Interviewer: Which target is this, and which sequences does the work begin from?

Designer: The target is a DUF86 domain-containing protein from Caudoviricetes, the tailed phages, and the chain shown may be only one domain of it. The binder is a nanobody, numbered here sequentially from its first residue.

Target sequence: MNKKMEKLYADINSLHEWVEDLEVKRNENSENEETYSMLMTQISFRVLDLMAQIDVEREIYHNQPLWKKLIKKVI
Starting binder sequence: QVQLVESGGGLVQAGGSLRLSCAASGATSGIFAYTWFRQAPGKEREFVAAVIPIFGATTYLPSVKGRFTISRDNAKNTVYLQMSSLKPEDTAVYYCGGLSRSSSRSSRFKLYWGQGTQVTVSS

A model of the two together, with the target as the first chain:
């Protein structure tokens, strides 16, 4: 379980770095703006997918016992 | 923070149509993607549709493509899921999600979820 979440977070960090690099390249190169925007779009959908998987893994991990006694984010 | 509130769920007969709404409020300027997921009893949460508003790009679960349309009203800060040709297998709780960039050093993204709205399709 923790190894799956570690992989998900590592992938998300890599995608974040790629989005930052692409955003700079798009701002610097208006001739290829459409190509960079398409790549940023695909990465954004991938980030969404990974973030949703993280939420599912977090829900499974914390809801295995009785859900009413689960530790909230505050505690 | 961001609050997402779904509405528009209900009971509909097969072949019918239904439009779900998701009103976003709070610090919404950082949200760059909106999504709909669904979860039927005893099943895993399943991706349905997503939109990237700045690019107008959308993507769909293959089984709903052509029947469902995700859209956004920028003026109302509201995301819609127009559902047509509904089938009993579309019965689920539908959740709206918003993906935001975060200023946190430990996490660059944050995914917000609404409370869900029930859609029931009867034959």
């Amino acid at each position: 379980m923790n190894k799956k979440m570690e992989k998900l977070y590592a992938d998300i960090n890599s995608l974040h770095e790629w989005v930052e690099d692409l955003e700079v390249k798009r701002n610097e190169n208006s001739e290829n703006e459409e190509t960079y925007s398409m790549l940023m779009t695909q990465i954004s959908f991938r980030v969404l997918d990974l973030m949703a998987q993280i939420d599912v893994e977090r829900e499974i991990y914390h809801n295995q016992p009785l859900w009413k006694k689960l530790i909230k984010k505050v505690i | 923070q961001v609050q997402l509130v779904e509405s528009g769920g209900g009971l509909v007969q097969a072949g019918g149509s239904l439009r779900l709404s998701c009103a976003a409020s709070g610090a919404t300027s950082g949200i760059f993607a909106y999504t709909w997921f669904r979860q039927a009893p005893g099943k895993e949460r399943e991706f349905v549709a997503a939109v990237i508003p700045i690019f107008g790009a959308t993507t769909y679960l293959p089984s709903v493509k052509g029947r469902f349309t995700i859209s956004r009203d920028n003026a109302k800060n509201t995301v819609y899921l127009q559902m047509s040709s509904l089938k009993p297998e579309d019965t689920a709780v539908y959740y709206c999600g918003g993906l935001s960039r975060s200023s946190s050093r430990s996490s660059r993204f944050k995914l917000y979820w609404g409370q869900g709205t029930q859609v029931t399709v009867s034959s």

Interviewer: How does the starting design sit on the target?

Designer: No placement of it can be trusted, so its contacts are unknown. Everything here, structures and rankings alike, is a structure prediction model's opinion of the interface, not a laboratory measurement. Whether any of these designs really binds is unknown.

Interviewer: The first variant has leucine in place of Ile52 in CDR2, and glutamate in place of Leu99 and lysine in place of Arg101 in CDR3. Is binding enhanced?

Designer: No, it is predicted to be diminished. Neither the parent sequence nor the variant has a reliable pose, so no contact explains the drop. The most drastic replacement is at binder position 99, where a greasy side chain becomes a negative charge; the other two are conservative. The parent sequence stays as it is.

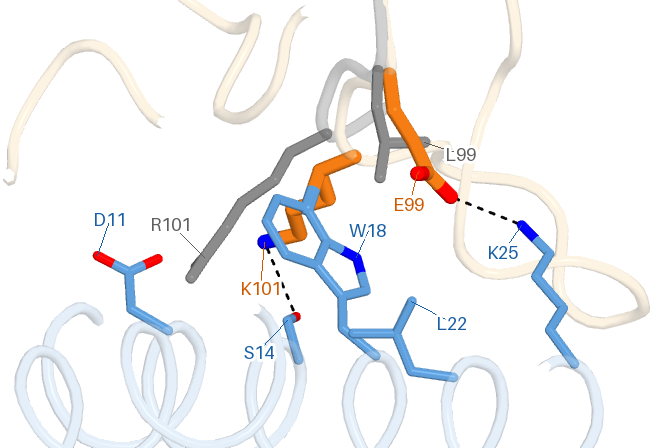
Close-up of glutamate in place of Leu99 and lysine in place of Arg101, with the old binder laid onto the new pose; old side chains are gray, new ones orange, and target residues Asp11, Ser14, Trp18, Leu22 and Lys25 blue. In every panel, a dashed line is a polar contact in that particular model; the text follows the consensus of the predictions, so the two can differ.

Interviewer: Consider tryptophan in place of Phe32 in CDR1, with phenylalanine in place of Leu99, tyrosine in place of Phe109 and alanine in place of Leu111, all in CDR3. Does this raise, lower or preserve binding?

Designer: It lowers it, by prediction. Three of these replacements keep or add an aromatic ring, while alanine at 111 removes most of a hydrophobic side chain. With no dependable pose before or after, the loss can't be assigned to any one of them. None is kept.

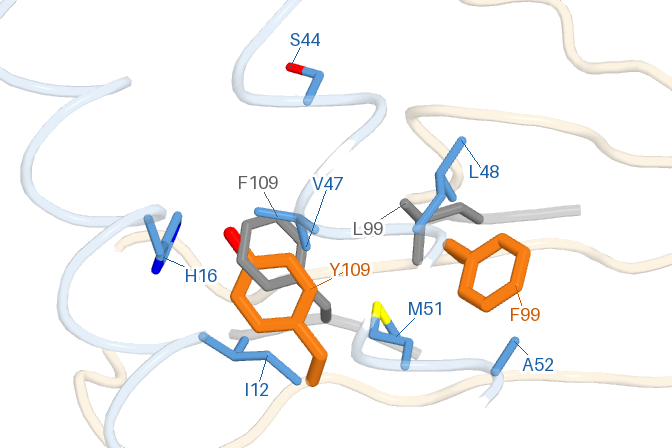
Close-up of tyrosine in place of Phe109 and phenylalanine in place of Leu99, with target residues Ile12, His16, Ser44, Val47, Leu48, Met51 and Ala52.

Interviewer: Next, glutamine in place of Phe32 in CDR1, leucine in place of Phe55 in CDR2 and asparagine in place of Arg101 in CDR3. Is that likely to be harmful?

Designer: Yes, likely harmful, according to the model. The variant gives up two aromatic rings and one positive charge. Any of these could matter, but the interface is still unresolved in both designs, so the cause stays open. The parent sequence is unchanged.

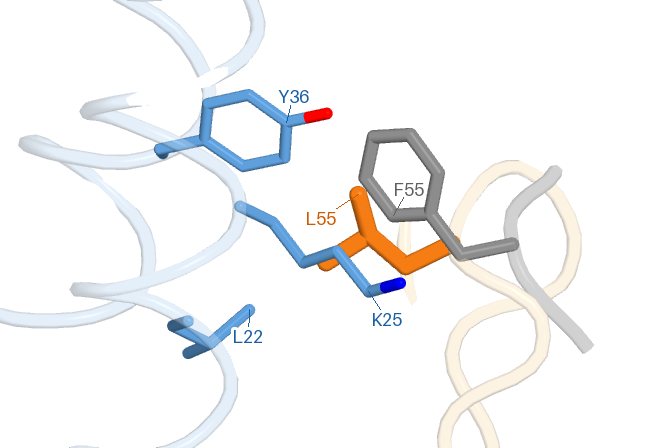
Close-up of leucine in place of Phe55, with the old binder laid onto the new pose and target residues Leu22, Lys25 and Tyr36.

Interviewer: Help me understand the effect of four replacements: glutamine for Phe32 in CDR1, leucine for Ile52 and asparagine for Phe55 in CDR2, and isoleucine for Lys110 in CDR3.

Designer: Recognition is expected to suffer. Polar side chains replace aromatic ones at 32 and 55, while 110 goes the other way, from charged to greasy. Neither design settles into a believable position, so there are no contacts to compare. The variant is dropped.

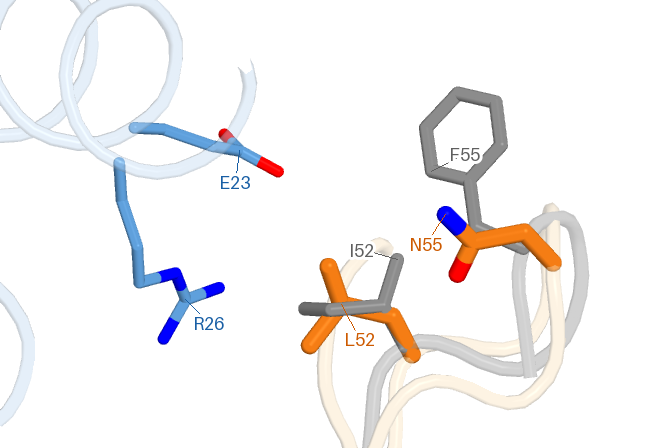
Close-up of asparagine in place of Phe55 and leucine in place of Ile52, with the old binder laid onto the new pose and target residues Glu23 and Arg26.

Interviewer: Now alanine in place of Phe32 in CDR1, valine in place of Phe55 in CDR2, and phenylalanine in place of Lys110 and methionine in place of Leu111 in CDR3. How would you characterise the effect?

Designer: Unfavourable: predicted binding suffers. CDR1 and CDR2 each lose an aromatic ring, and CDR3 gains one where a lysine was. Both structures are too uncertain to show which change counts. The parent sequence remains the start.

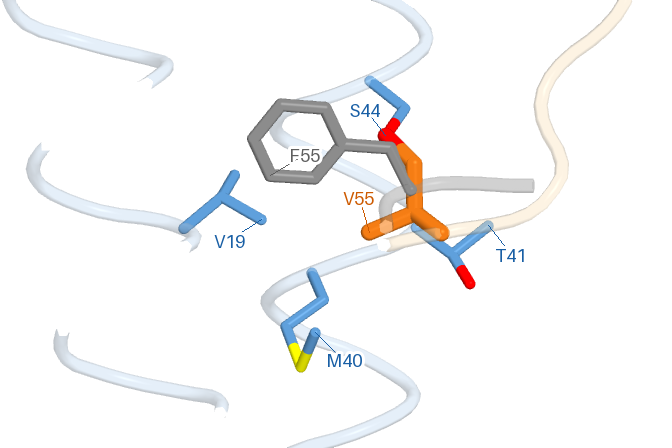
Close-up of valine in place of Phe55, with the old binder laid onto the new pose and target residues Val19, Met40, Thr41 and Ser44.

Interviewer: Three replacements fall in CDR2: isoleucine for Val51, leucine for Phe55 and serine for Thr59. A fourth, proline for Arg101, is in CDR3. Where does this variant stand relative to the parent sequence?

Designer: Behind it, in the model's ranking. Isoleucine and serine are mild substitutions. Leucine loses the ring at 55, and proline removes the charge at 101 and stiffens the backbone. Those two look like the likelier culprits, but no trustworthy contacts confirm that. Nothing carries forward.

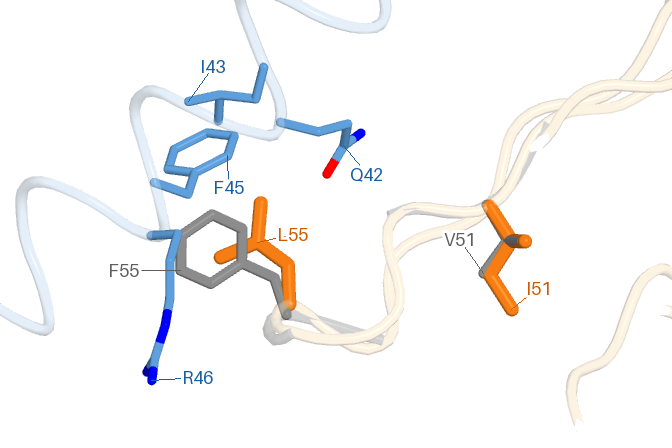
Close-up of leucine in place of Phe55 and isoleucine in place of Val51, with the old binder laid onto the new pose and target residues Gln42, Ile43, Phe45 and Arg46.

Interviewer: The next variant changes only CDR3: glutamate in place of Arg101, proline in place of Phe109 and asparagine in place of Leu111. Is binding enhanced?

Designer: No, it is computed to be diminished. The loop has a charge reversed and two hydrophobic side chains removed, one of them aromatic. That is a large change in character, though without a firm pose on either side the reason remains a guess. The parent sequence holds.

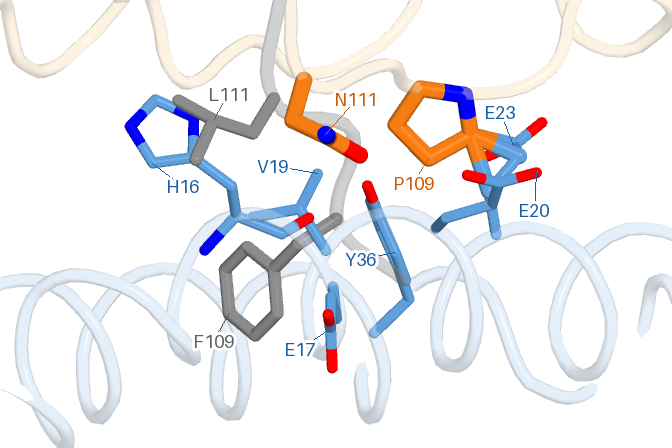
Close-up of proline in place of Phe109 and asparagine in place of Leu111, with the old binder laid onto the new pose and target residues His16, Glu17, Val19, Glu20, Glu23 and Tyr36.

Interviewer: Consider another CDR3 set: methionine for Leu99, asparagine for Arg101, tyrosine for Phe109 and phenylalanine for Leu111. Does it raise, lower or preserve binding?

Designer: It lowers it, as modelled. Hydrophobic bulk is largely kept here, while the positive charge at 101 is lost. Tyrosine at 109 also appears in the earlier variant with tryptophan at 32, which ranks worse too, so in neither setting is it enough by itself. The contacts remain undefined, and the variant is set aside.

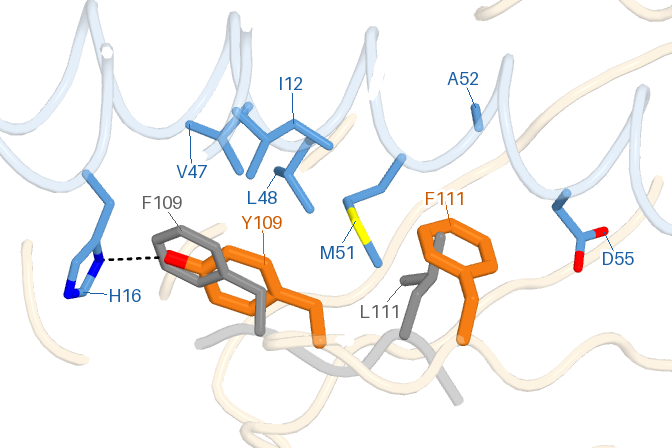
Close-up of tyrosine in place of Phe109 and phenylalanine in place of Leu111, with target residues Ile12, His16, Val47, Leu48, Met51, Ala52 and Asp55.

Interviewer: Now isoleucine in place of Phe32 in CDR1, tyrosine in place of Phe55 in CDR2, and tyrosine in place of Phe109 and arginine in place of Lys110 in CDR3. Is this likely to be harmful?

Designer: No, likely beneficial, and by a large margin in the prediction. A definite interface now appears. The binder's Tyr109 lies against the target's Ile12, His16, Val47 and Met51 and hydrogen-bonds with His16. Tyr55 rests on Ser37 and hydrogen-bonds with Arg26. Ile32 and Arg110 make only marginal contact, with Ser44 and Met51. Tyrosine plausibly suits 109 because it offers both a ring and a polar group, but the four replacements arrive together and share the credit. All four enter the parent sequence.

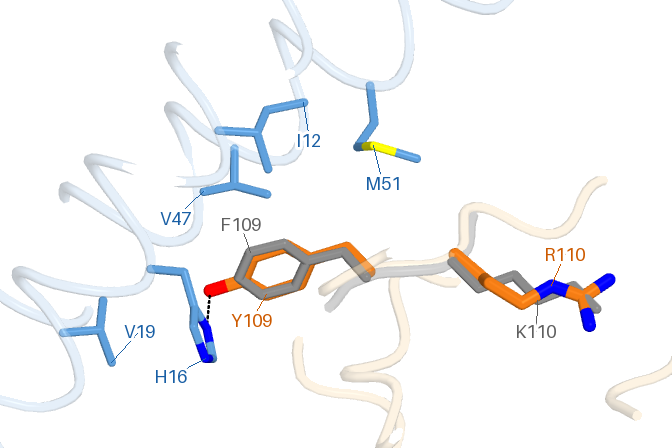
Close-up of tyrosine in place of Phe109 and arginine in place of Lys110, with target residues Ile12, His16, Val19, Val47 and Met51.

Interviewer: From that new parent sequence, tyrosine replaces Ile52 and Thr58 in CDR2, and arginine replaces Tyr109 in CDR3. What happens to recognition?

Designer: It is predicted to suffer badly. In the parent sequence, Ile52 packs against the target's Phe45, Thr58 grazes that same residue, and Tyr109 holds its contacts around His16. The variant has no credible pose, so all of these are lost from view. Arginine brings a charge to a largely hydrophobic patch, which may be part of the trouble, though the two added tyrosines can't be ruled out. The parent sequence stands.

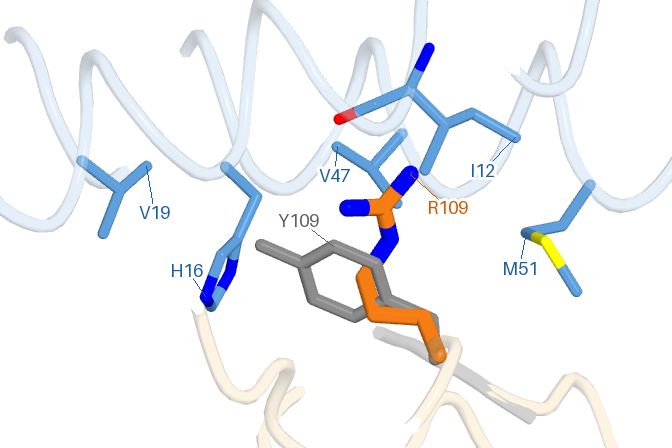
Close-up of arginine in place of Tyr109, with the variant laid onto the earlier design's pose and target residues Ile12, His16, Val19, Val47 and Met51.

Interviewer: Characterise the effect of valine in place of Ala33 in CDR1, serine in place of Ala57 in CDR2 and proline in place of Arg108 in CDR3.

Designer: Favourable: predicted binding improves greatly. Ala33 has no steady contact, whereas Val33 reaches the target's Ser44 and Phe45. Ser57 keeps the light touch on Thr41 and Phe45 that Ala57 has. Arg108 hydrogen-bonds with Asn13 and lies against His16; Pro108 keeps only the His16 contact. Elsewhere, Ile52 adds Thr41, and Tyr55 loses its hydrogen bond with Arg26. The larger hydrophobic side chain at 33 probably helps, but the three changes aren't separated. All three carry forward.

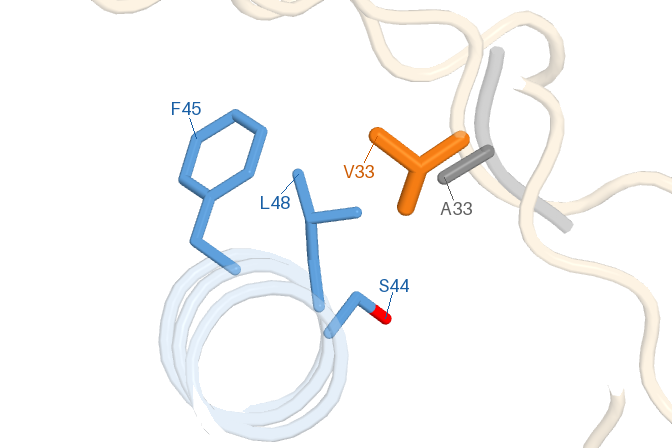
Close-up of valine in place of Ala33, with target residues Ser44, Phe45 and Leu48.

Interviewer: Next come glycine for Ala50 and phenylalanine for Tyr55 in CDR2, with lysine for Arg101 and methionine for Leu111 in CDR3. Where does this variant stand?

Designer: Behind the parent sequence, as predicted. Phe55 actually touches more, adding the target's Tyr36 and Met40 to Ser37, and Ser57 gains a hydrogen bond with Thr41. Against that, Gly50 only grazes Phe45, where Ala50 packs, and Met111 keeps Leu48 and Met51 but loses Ala52. Arg101 has a salt bridge with Glu23 that Lys101 doesn't maintain, even though it carries the same charge. That loss may weigh most, but the set can't prove it. The parent sequence is retained.

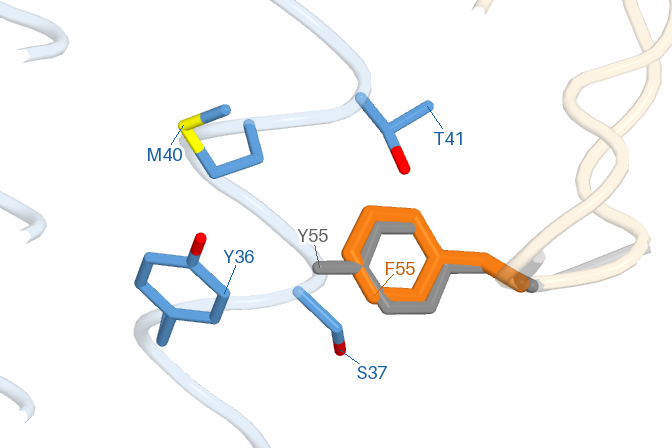
Close-up of phenylalanine in place of Tyr55, with target residues Tyr36, Ser37, Met40 and Thr41.

Interviewer: Three more in CDR3: threonine in place of Ser100, leucine in place of Ser102 and proline in place of Arg105. Is binding enhanced?

Designer: No, it is expected to be essentially unaltered. Positions 100 and 102 have no steady contact before or after. Arg105 only brushes the target's Glu20, and proline gives that up. Ser57 picks up a hydrogen bond with Thr41, with no visible benefit to the ranking. These three positions probably lie outside the working interface. The replacements aren't adopted.

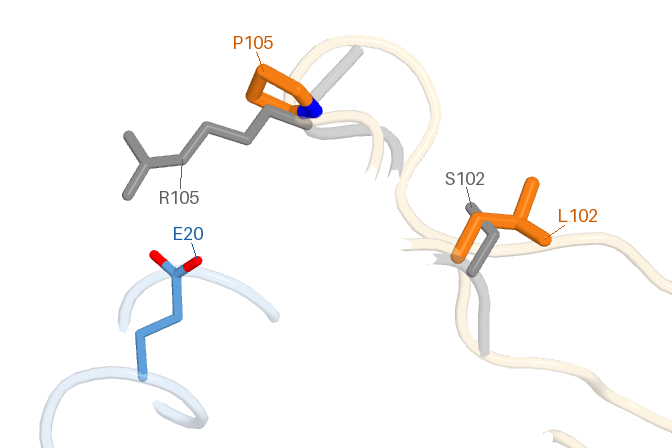
Close-up of proline in place of Arg105 and leucine in place of Ser102, with target residue Glu20.

Interviewer: Consider phenylalanine in place of Tyr55 in CDR2, and in CDR3 phenylalanine in place of Leu99, alanine in place of Pro108 and phenylalanine in place of Leu111. Raise, lower or preserve?

Designer: It lowers binding sharply in the prediction. In the parent sequence, Leu99 sits on the target's Val47, Leu48 and Met51, Leu111 covers Leu48, Met51 and Ala52, Pro108 meets His16, and Tyr55 meets Ser37. The variant has no dependable pose. Two bulkier rings at 99 and 111 may not fit where leucines do, though the other two changes may contribute. The parent sequence stays.

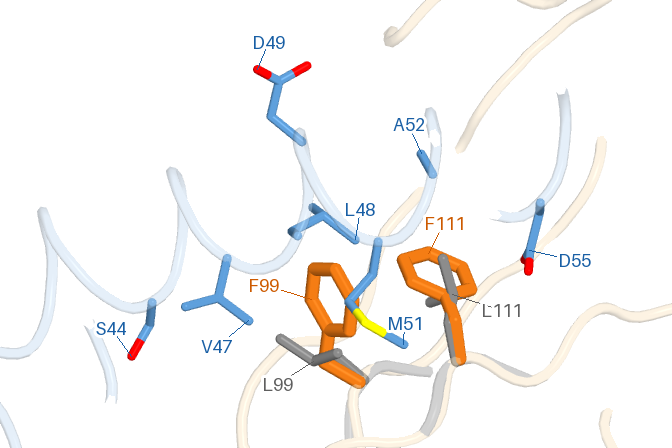
Close-up of phenylalanine in place of Leu111 and Leu99, with the variant laid onto the earlier design's pose and target residues Ser44, Val47, Leu48, Asp49, Met51, Ala52 and Asp55.

Interviewer: Is it likely to be harmful to put tyrosine in place of Ile52 and aspartate in place of Thr59 in CDR2, with lysine in place of Arg101 and leucine in place of Tyr109 in CDR3?

Designer: Yes, likely very harmful, the model suggests. Ile52 packs on the target's Thr41 and Phe45, Thr59 also packs on Phe45, Arg101 pairs with Glu23, and Tyr109 contacts His16 and its neighbours. None of this survives in a believable pose. Leucine is hydrophobic but can't replace tyrosine's side-chain hydrogen bonding or its ring, which may matter here. With four changes at once, the blame is shared. None is kept.

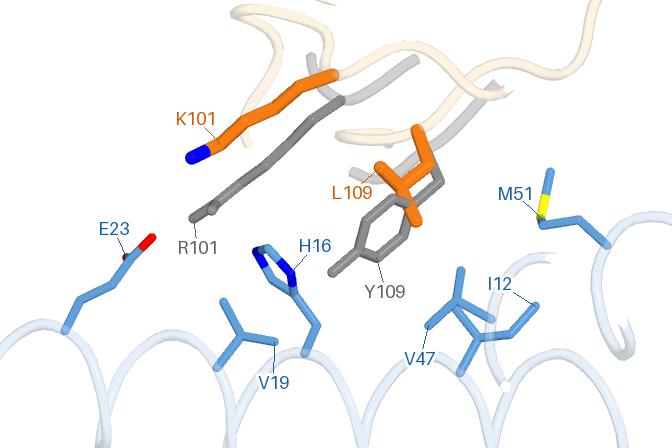
Close-up of leucine in place of Tyr109 and lysine in place of Arg101, with the variant laid onto the earlier design's pose and target residues Ile12, His16, Val19, Glu23, Val47 and Met51.

Interviewer: Help me understand proline in place of Thr59 in CDR2, with valine in place of Leu99, glutamate in place of Pro108 and aspartate in place of Tyr109 in CDR3.

Designer: Recognition is predicted to suffer severely. Thr59's packing on the target's Phe45, Leu99's hold on Val47, Leu48 and Met51, and the contacts of Pro108 and Tyr109 with His16 all give way to an unresolved pose. Two new negative charges land where the parent sequence has uncharged side chains, a plausible but unisolated cause. The parent sequence is unchanged.

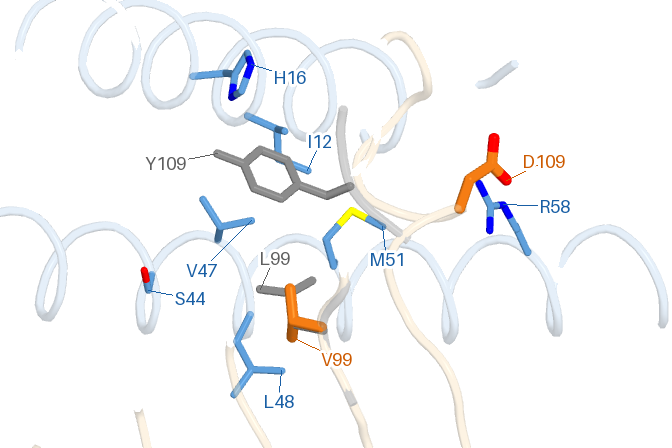
Close-up of valine in place of Leu99 and aspartate in place of Tyr109, with the variant laid onto the earlier design's pose and target residues Ile12, His16, Ser44, Val47, Leu48, Met51 and Arg58.

Interviewer: Now alanine in place of Val33 and valine in place of Tyr34 in CDR1, valine in place of Ile52 in CDR2 and proline in place of Arg105 in CDR3. What is the effect?

Designer: Unfavourable: computed binding falls a long way. Val33 packs on the target's Ser44 and Phe45, and Ile52 on Thr41 and Phe45; both become smaller, and the pose is no longer reliable. Trimming two hydrophobic side chains that share Phe45 may explain this. Tyr34 has no steady contact, yet its loss can't be excluded. Proline at 105 also appears in the variant that ranks level, so it is a weaker suspect. The parent sequence remains.

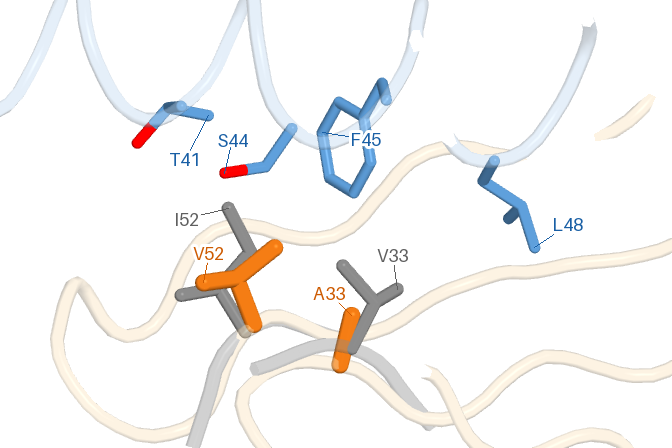
Close-up of valine in place of Ile52 and alanine in place of Val33, with the variant laid onto the earlier design's pose and target residues Thr41, Ser44, Phe45 and Leu48.

Interviewer: Which sequence ranks best overall?

Designer: The one with Val33, Ser57 and Pro108 added to Ile32, Tyr55, Tyr109 and Arg110. It is predicted to be far better than the starting design, with a confident interface.

Final binder sequence: QVQLVESGGGLVQAGGSLRLSCAASGATSGIIVYTWFRQAPGKEREFVAAVIPIYGSTTYLPSVKGRFTISRDNAKNTVYLQMSSLKPEDTAVYYCGGLSRSSSRSSPYRLYWGQGTQVTVSS

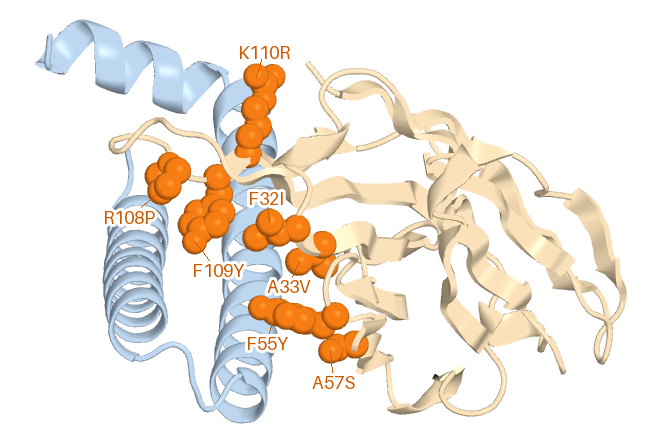
The whole final complex, with the target pale blue, the binder pale orange, and the side chains that differ from the start shown as orange spheres.

Interviewer: What does this target want from a binder?

Designer: The predictions favor a mostly hydrophobic surface laid across the target's helices, with a few polar contacts. In CDR3, Tyr109 is central, meeting Ile12, His16, Val47 and Met51. Arginine, leucine and aspartate there all accompany large losses, but tyrosine also needs suitable partners. Leucines at 99 and 111 cover Val47, Leu48, Met51 and Ala52, and no replacement tried at either position comes with a gain.

Around Phe45, the predictions favor compact side chains: Val33, Ala50, Ile52 and Thr59. Arg101 is worth keeping for its salt bridge with Glu23, since even lysine appears only in variants that rank lower. Tyr55 on Ser37 and Pro108 on His16 belong to the best design, though their separate value is unproven. The framework helps too, with Phe37 on Ala52 and Trp113 hydrogen-bonded to Asp55.

What to avoid is new charge at 99, 59, 108 or 109, extra bulk at 52, and trimming at 33 and 52. All of these come from variants with several changes, so they are cautions rather than rules. Positions 100, 102 and 105 look more tolerant.